# Substitutions in a nanobody designed against a Thermoplasmata cysteine methyltransferase

The target is a cysteine methyltransferase from Thermoplasmata.

Target sequence: MNLSEYTYYLVRQIPAGRISTYGAVAKALGNKRYARAVGKYMNKNPDADTMPCFKIVKSDGSLGGFGLGIDDKIRRLKKDGIDVKDGKIINFKQVFFDDFITEYPLKKNKL

Starting nanobody, numbered sequentially along the chain: EVQLVESGGGVVQPGGSLRLSCAASGFTIGYIEMYWYRQAAGIERELIASIFVSFVINYVDSVKGRFTISRDNSENTMYLQMNSLRAEDTGLYYCAKLPKYISLLRPPSLEDLYWGQGTLVTVSS

Predicted structure:
């Protein structure tokens, strides 16, 4: 299994208006030590408009990096209804998501 | 500028095979949900296949087992291998991409997709 593919599969599950953390995604991958790899994949984002890597933040609510720059990350978070002040998620507890589906493929959601 | 260019269409006899290509520019296709649609005359475009990552691939029942979607990230190109073609497979084939993030649990509306211009497949005896 390609670790980057599975990472993007998990990140794609985060609903509108919600965020997650590098550690939560790494845990869903099967080991929290993957958090550095998750950070690498978020920075390499293949398409910021269709892969919501801007929604991955640090567990203390600080934003971390983003391949298109921190100002772009903040803009995308605010457009999604996420409160950001002084480089931190204000409503972190209310918007945190970690209910990832880790068994694949997704059940037959045929288009 | 984002562009999707389909190619590989043509005229083929029933039972034959074709391989369609969707060359992408202006974005990288790796790890982005992409789609093949087809449109027969007088009918709405129908989704026939989708690919997100190597283990998230879907087909409609009418093409399952006959068509294979794939991609080559080094060429920035998505493919549709079509085998055992039938007369009812005749139509204009389009590749498409999502313009922005949506939930995995909902199909995109046709109006929300970014489209190529299509390539014609004719299956006739």
């Amino acid at each position: 299994m390609n670790l980057s593919e599975y990472t993007y599969y998990l990140v794609r599950q985060i609903p509108a208006g919600r965020i997650s953390t590098y550690g939560a995604v790494a845990k869903a991958l099967g080991n929290k030590r993957y958090a550095r790899a998750v950070g690498k994949y978020m920075n390499k984002n293949p398409d910021a408009d269709t892969m919501p890597c801007f929604k991955i933040v640090k567990s203390d609510g600080s934003l971390g990096g983003f391949g298109l720059g921190i100002d772009d990350k903040i803009r995308r978070l605010k457009k999604d209804g996420i409160d950001v002040k002084d480089g931190k998620i204000i409503n972190f507890k209310q918007v945190f998501f970690d209910d990832f589906i880790t068994e694949y493929p997704l059940k037959k959601n045929k288009l | 500028e984002v562009q999707l260019v389909e190619s590989g269409g043509g005229v083929v006899q029933p039972g034959g095979s074709l391989r369609l290509s969707c060359a992408a520019s202006g974005f990288t296709i790796g790890y982005i949900e992409m789609y093949w649609y087809r449109q027969a005359a007088g009918i709405e475009r129908e989704l026939i296949a989708s690919i997100f990552v190597s283990f998230v691939i879907n087909y409609v029942d009418s093409v399952k087992g006959r068509f294979t979607i794939s991609r080559d990230n080094s060429e920035n190109t998505m493919y549709l291998q079509m085998n055992s073609l039938r007369a009812e497979d005749t139509g204009l084939y389009y590749c498409a991409k999502l313009p922005k993030y949506i939930s995995l649990l909902r199909p995109p509306s046709l109006e929300d997709l970014y489209w190529g211009q299509g390539t014609l497949v004719t299956v006739s005896s």

All structures and changes in binding are computed predictions, not laboratory measurements.

## Phe52Asn

Phe52Asn sharply lowers predicted affinity relative to the starting design, which remains the incumbent. In the binder's CDR2, Phe52 lies against target Tyr8, Tyr9, Arg12 and Met51. The mutant cannot be placed reliably, but a small polar amide is probably a poor replacement for a ring on this largely hydrophobic patch.

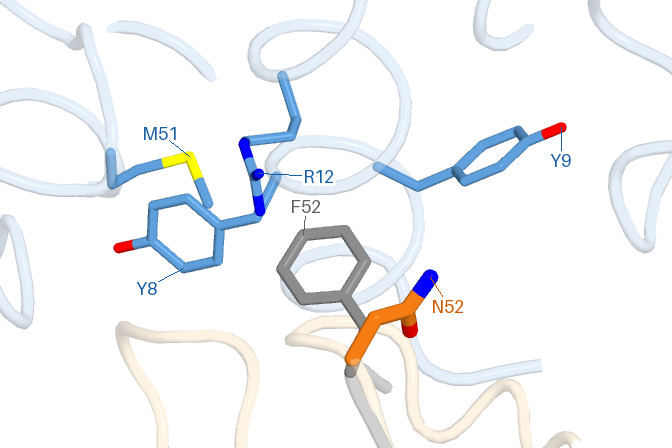
Phe52Asn overlaid on the incumbent's pose, with the old side chain gray, the new one orange and target Tyr8, Tyr9, Arg12 and Met51 blue. The close-ups each come from a single predicted structure, whose polar contacts are dashed; the text follows the consensus of the predictions, so the two can differ.

## Gly30Arg+Leu98Phe+Lys100Ser

The Gly30Arg+Leu98Phe+Lys100Ser mutant is a poorer predicted binder and is dropped. In the incumbent, Gly30 of CDR1 grazes target Pro46, while in CDR3 Leu98 skims target Arg12 and Thr50 and Lys100 rests on target Asp49. The added bulk may crowd the interface, but the new contacts are uncertain and no single substitution can be blamed.

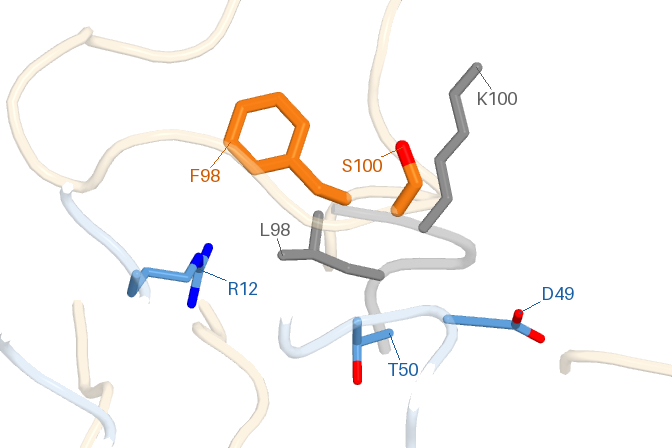
Leu98Phe and Lys100Ser with target Arg12, Asp49 and Thr50.

## Phe55Trp

Predicted affinity falls with Phe55Trp, so the incumbent stands. Phe55 of CDR2 sits among target Glu5, Tyr6, Tyr9 and Tyr104. Tryptophan is also aromatic yet yields no dependable binding mode, suggesting that ring size and shape matter here.

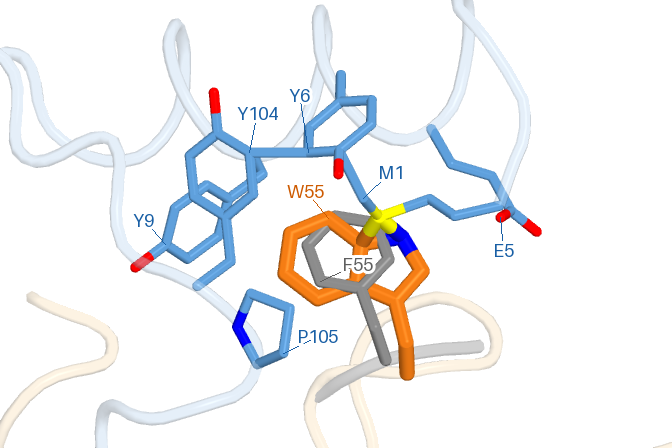
Phe55Trp with target Glu5, Tyr6, Tyr9 and Tyr104.

## Glu33Asp+Phe52Leu

Glu33Asp+Phe52Leu greatly decreases predicted affinity and is not kept. Glu33 of CDR1 forms a salt bridge with target Arg12, which binder Phe52 also contacts. The mutant's placement is unresolved. Aspartate keeps the charge with less reach and leucine stays hydrophobic without a flat ring, so either could be responsible.

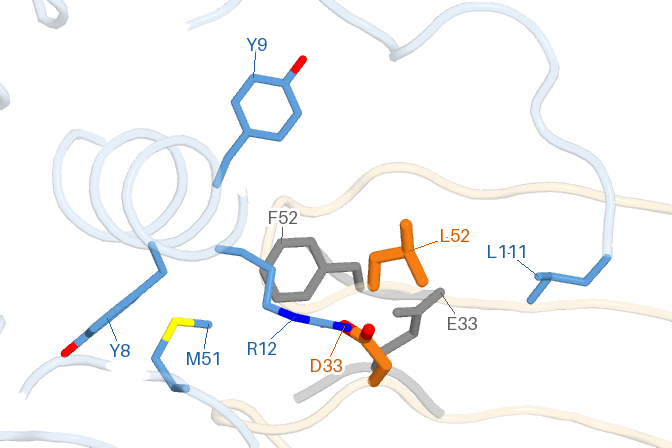
Glu33Asp+Phe52Leu overlaid on the incumbent's pose, with target Tyr8, Tyr9, Arg12 and Met51.

## Val53Leu

With Val53Leu, predicted affinity rises and the mutant becomes the incumbent. Valine at this CDR2 position contacts only target Glu5, whereas the longer leucine also reaches Tyr9, one helical turn along. That extra nonpolar packing plausibly explains the gain.

Contacts also shift elsewhere. Binder Phe55 and Ser103 gain hydrogen bonds to target Tyr104 and Gln13, respectively, and binder Leu104 meets target Tyr9. In CDR1, Tyr31 releases target Ser4 and Glu5, and Ile32 leaves target Asp47.

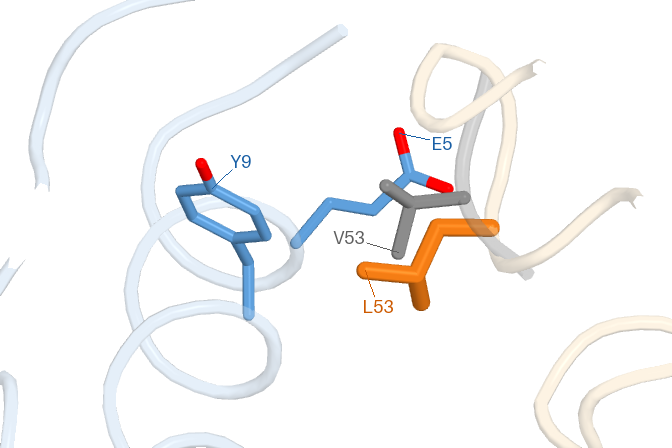
Val53Leu with target Glu5 and Tyr9.

## Glu33Tyr+Leu53Met

Glu33Tyr+Leu53Met gives a far poorer predicted binder than the Leu53 incumbent and is discarded. No reliable complex emerges. Tyrosine cannot reproduce the salt bridge to target Arg12 and may be too bulky, while flexible methionine may fit target Glu5 and Tyr9 less well than leucine.

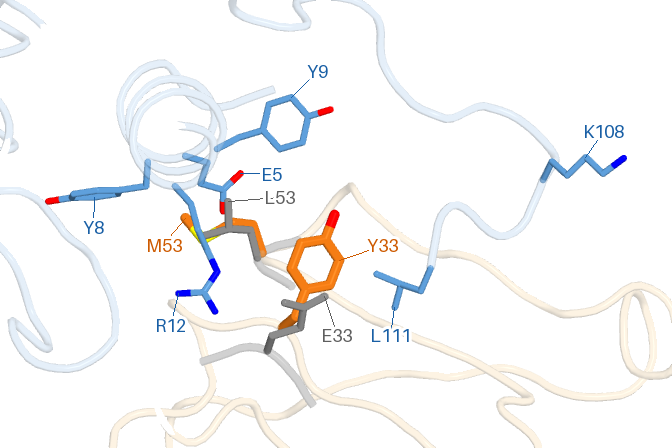
Glu33Tyr+Leu53Met with target Glu5, Tyr8, Tyr9 and Arg12.

## Val56Ile+Leu98Glu+Lys100Ser

Predicted affinity falls steeply for Val56Ile+Leu98Glu+Lys100Ser, leaving the incumbent in place. Binder Val56 lies against target Tyr9 and Tyr104, while Leu98 and Lys100 lightly contact the target loop around Thr50. Isoleucine could crowd the tyrosines, or target Asp49 could repel the glutamate, but the mutant's geometry is too uncertain to tell.

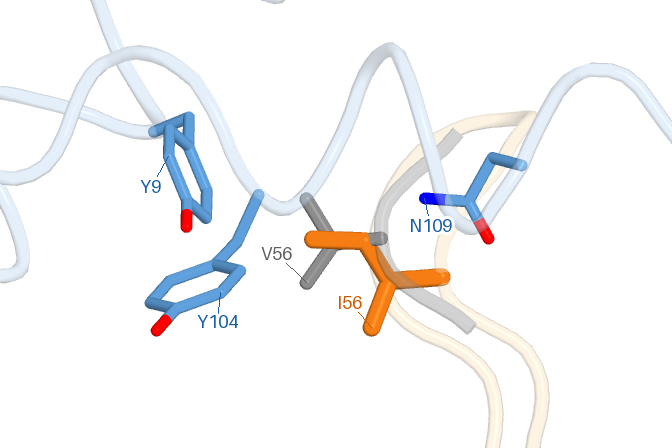
Val56Ile with target Tyr9, Tyr104 and Asn109.

## Phe55Asp

Phe55Asp causes a large decrease in predicted affinity and is rejected. The incumbent's ring contacts target Met1, Glu5, Tyr6, Tyr9 and Tyr104, whereas the mutant has no well-defined position. Aspartate likely forfeits the aromatic packing while bringing a negative charge close to target Glu5.

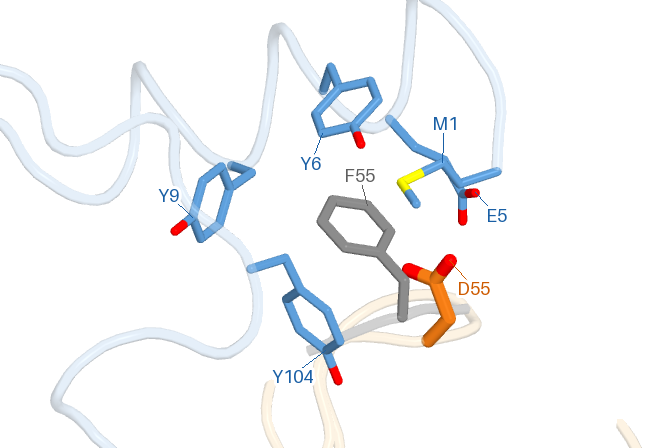
Phe55Asp overlaid on the incumbent's pose, with target Met1, Glu5, Tyr6, Tyr9 and Tyr104.

## Leu53Thr+Leu98Tyr+Leu105Phe

The Leu53Thr+Leu98Tyr+Leu105Phe mutant is a much poorer predicted binder, so the leucines stay. Binder Leu53 covers target Glu5 and Tyr9, Leu98 brushes target Arg12 and Thr50, and Leu105 of CDR3 rests on target Gln13. Threonine offers less nonpolar surface and the new rings need more room, although no trustworthy pose supports either explanation.

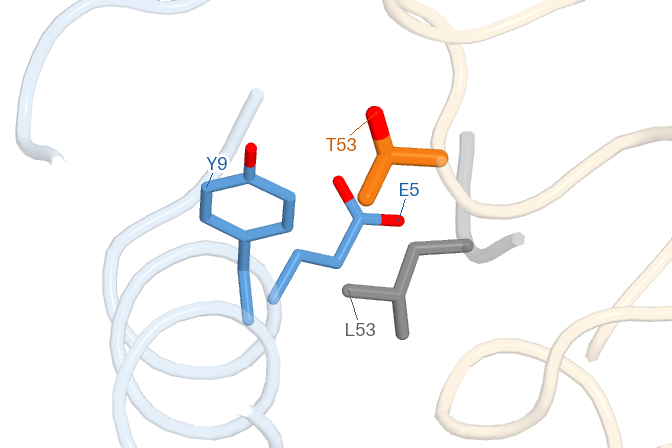
Leu53Thr with target Glu5 and Tyr9.

## Lys100Thr+Tyr101Val

Predicted affinity decreases with Lys100Thr+Tyr101Val, and the pair is set aside. Tyr101 of CDR3 hydrogen-bonds to the backbones of target Ile14 and Asp49 and lies against Thr50, Pro52 and Lys55. Valine only grazes target Arg12 and Asp49, and binder Ser103 and Leu104 lose contacts with target Gln13. Binder position 100 is marginal before and after, so losing the tyrosine is the likelier cause, though it is not tested alone.

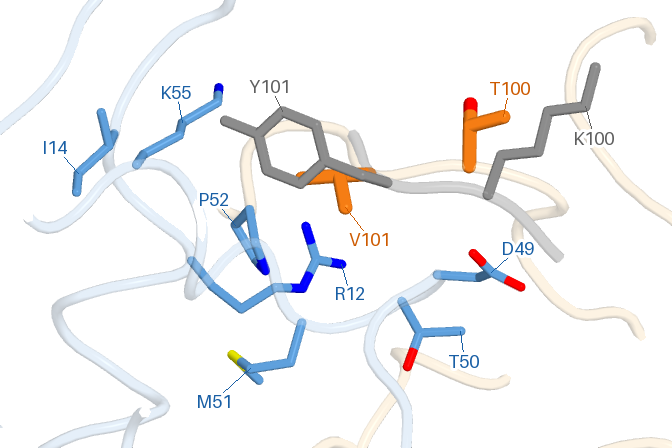
Lys100Thr+Tyr101Val with target Arg12, Ile14, Asp49, Thr50, Pro52 and Lys55.

## Pro99Lys+Lys100Thr

Pro99Lys+Lys100Thr makes a better predicted binder, and both substitutions are carried forward. These CDR3 positions only skim target Asp49 or Thr50 in either design, so their own contacts do not explain the result. Elsewhere, binder Ile32 regains target Asp47 and binder Leu98 settles against target Thr50. The pair may let CDR3 adjust its shape while keeping a positive charge near this acidic target loop.

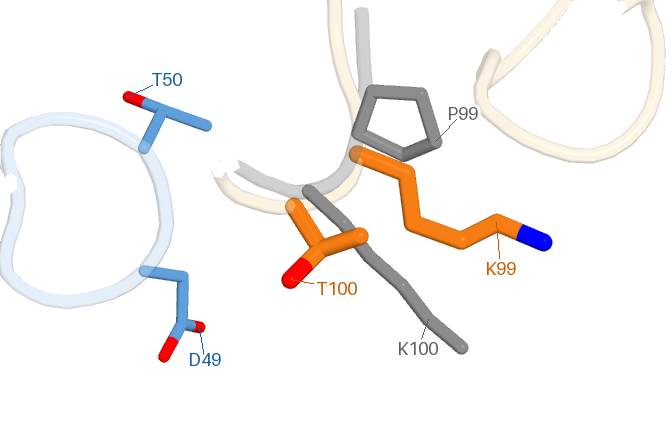
Pro99Lys+Lys100Thr with target Asp49 and Thr50.

## Ser50Glu

Ser50Glu lowers predicted affinity against the new incumbent and is not retained. Neither residue at this CDR2 position contacts the target consistently, so the effect appears indirect. Binder Tyr101 trades its hydrogen bond to target Ile14 for contacts with target Phe54 and Asp80, and binder Leu104 leaves target Gln13. A new hydrogen bond from binder Thr100 to the target Asp49 backbone evidently does not compensate.

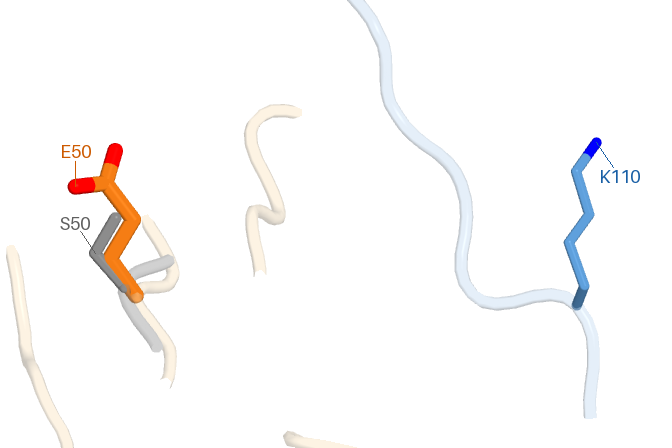
Ser50Glu with target Lys110.

## Ile32Val+Glu33Gln+Arg106Lys

Predicted affinity increases with Ile32Val+Glu33Gln+Arg106Lys, which takes over as the incumbent. Binder Val32 keeps the contact with target Asp47, and Gln33 replaces the salt bridge to target Arg12 with a hydrogen bond. Position 106 in CDR3 has no persistent target contact with either side chain. A charge at binder position 33 is thus dispensable in this setting, but the contacts do not reveal the source of the gain.

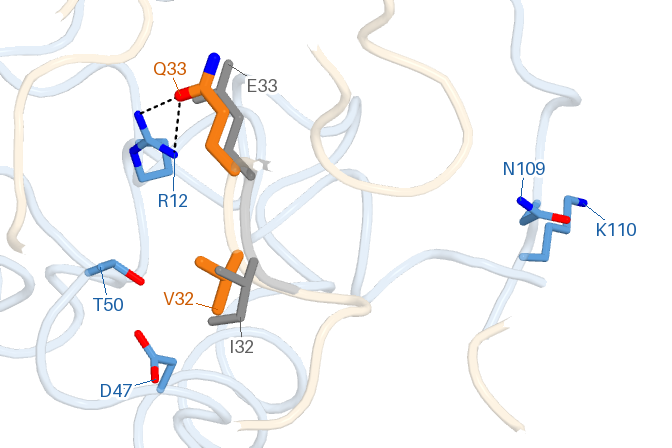
Ile32Val and Glu33Gln with target Arg12, Asp47 and Thr50.

## Phe52Trp+Phe55Arg+Leu98Thr

Phe52Trp+Phe55Arg+Leu98Thr is a far poorer predicted binder, and the incumbent holds. Binder Trp52 keeps target Arg12 and Met51 and adds Tyr8 and Tyr9. However, Arg55 merely brushes target Met1 and Tyr104, where phenylalanine engages Glu5, Tyr6, Tyr9, Tyr104 and Leu106. Binder Thr98 loosens the contact with target Thr50, and binder Leu53 and Val56 lose target Tyr9. Disrupted packing around binder position 55 is a plausible cause, consistent with the single substitutions there.

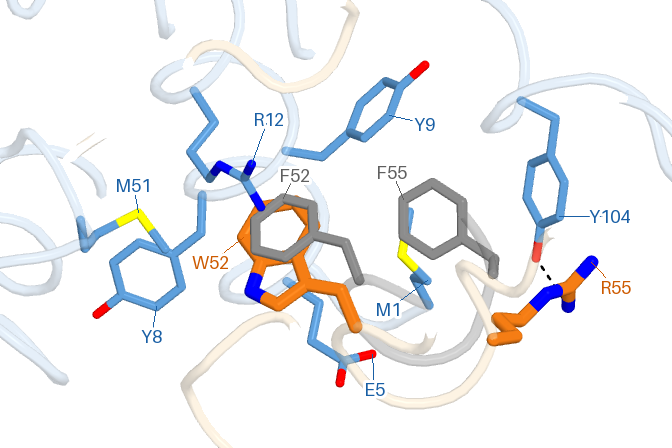
Phe52Trp and Phe55Arg with target Met1, Glu5, Tyr8, Tyr9, Arg12, Met51 and Tyr104.

## Ser103Pro

Ser103Pro leaves predicted affinity essentially unchanged, and the incumbent keeps serine. This CDR3 residue exchanges a hydrogen bond to the target Gln13 backbone for packing against target Pro15. Binder Lys97 gains a salt bridge to target Asp47, while binder Leu105 loses target Ile101. The gains and losses seem to cancel.

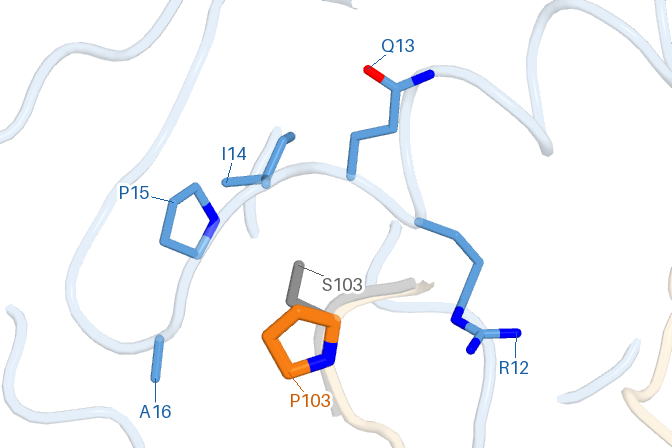
Ser103Pro with target Arg12 through Ala16.

## Phe52Val+Leu53Thr+Ser103His

With Phe52Val+Leu53Thr+Ser103His, predicted affinity falls sharply and the mutant is dropped. Binder Val52 contacts target Tyr9 and makes a backbone hydrogen bond to Arg12, but loses Met51. Binder Thr53 keeps target Tyr9 without Glu5 or Tyr8, and His103 has only glancing contacts in place of the bond to target Gln13. Reduced coverage of the target helix and looser CDR3 contacts may both contribute.

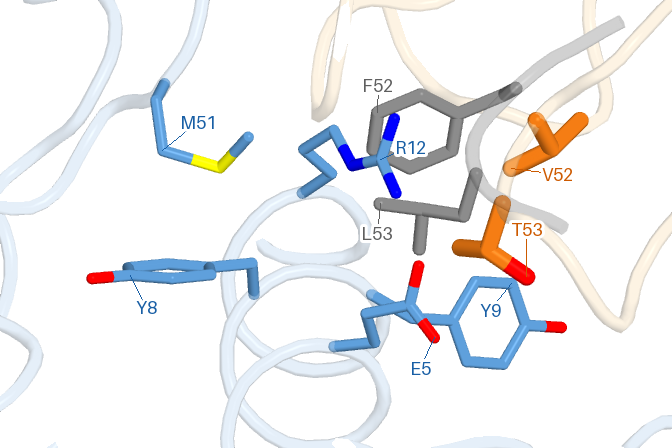
Phe52Val and Leu53Thr with target Glu5, Tyr8, Tyr9, Arg12 and Met51.

## Ile32Val+Glu33Gln+Val53Leu+Pro99Lys+Lys100Thr+Arg106Lys

The best design overall combines these six substitutions. It is a far better predicted binder than the start, with a confidently modelled interface.

Final sequence: EVQLVESGGGVVQPGGSLRLSCAASGFTIGYVQMYWYRQAAGIERELIASIFLSFVINYVDSVKGRFTISRDNSENTMYLQMNSLRAEDTGLYYCAKLKTYISLLKPPSLEDLYWGQGTLVTVSS

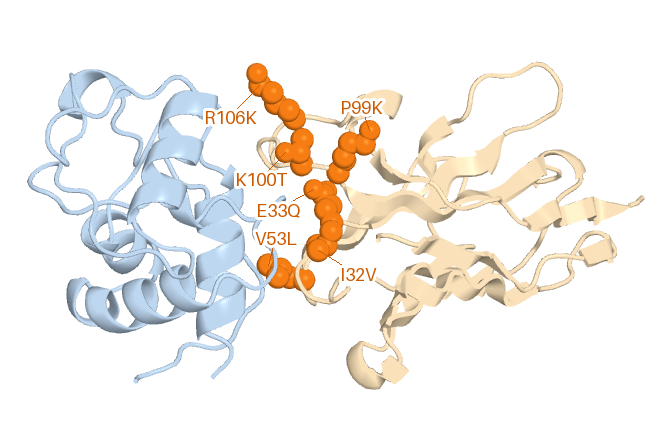
The final complex, with the target pale blue, the binder pale orange and side chains that differ from the start as orange spheres.

The predictions favor a hydrophobic CDR2 against the target helix bearing Glu5, Tyr8, Tyr9 and Arg12. In the binder, this means phenylalanine at 52 and 55 and leucine at 53, each supported by single substitutions, alongside Ser54 hydrogen-bonding to target Glu5. In CDR3, they favor Tyr101 bridging target Ile14 and the loop around Asp49, with binder residues 102 to 104 hydrogen-bonding to target Arg12 and Gln13. Binder position 33 accommodates glutamine or glutamate as a partner for target Arg12, and position 103 tolerates proline.

The predictions disfavor a small polar residue at binder position 52, a charge or larger ring at 55, and glutamate at 50. Every mutant replacing binder Leu98 or Tyr101 also fares worse, although those substitutions occur only in combinations.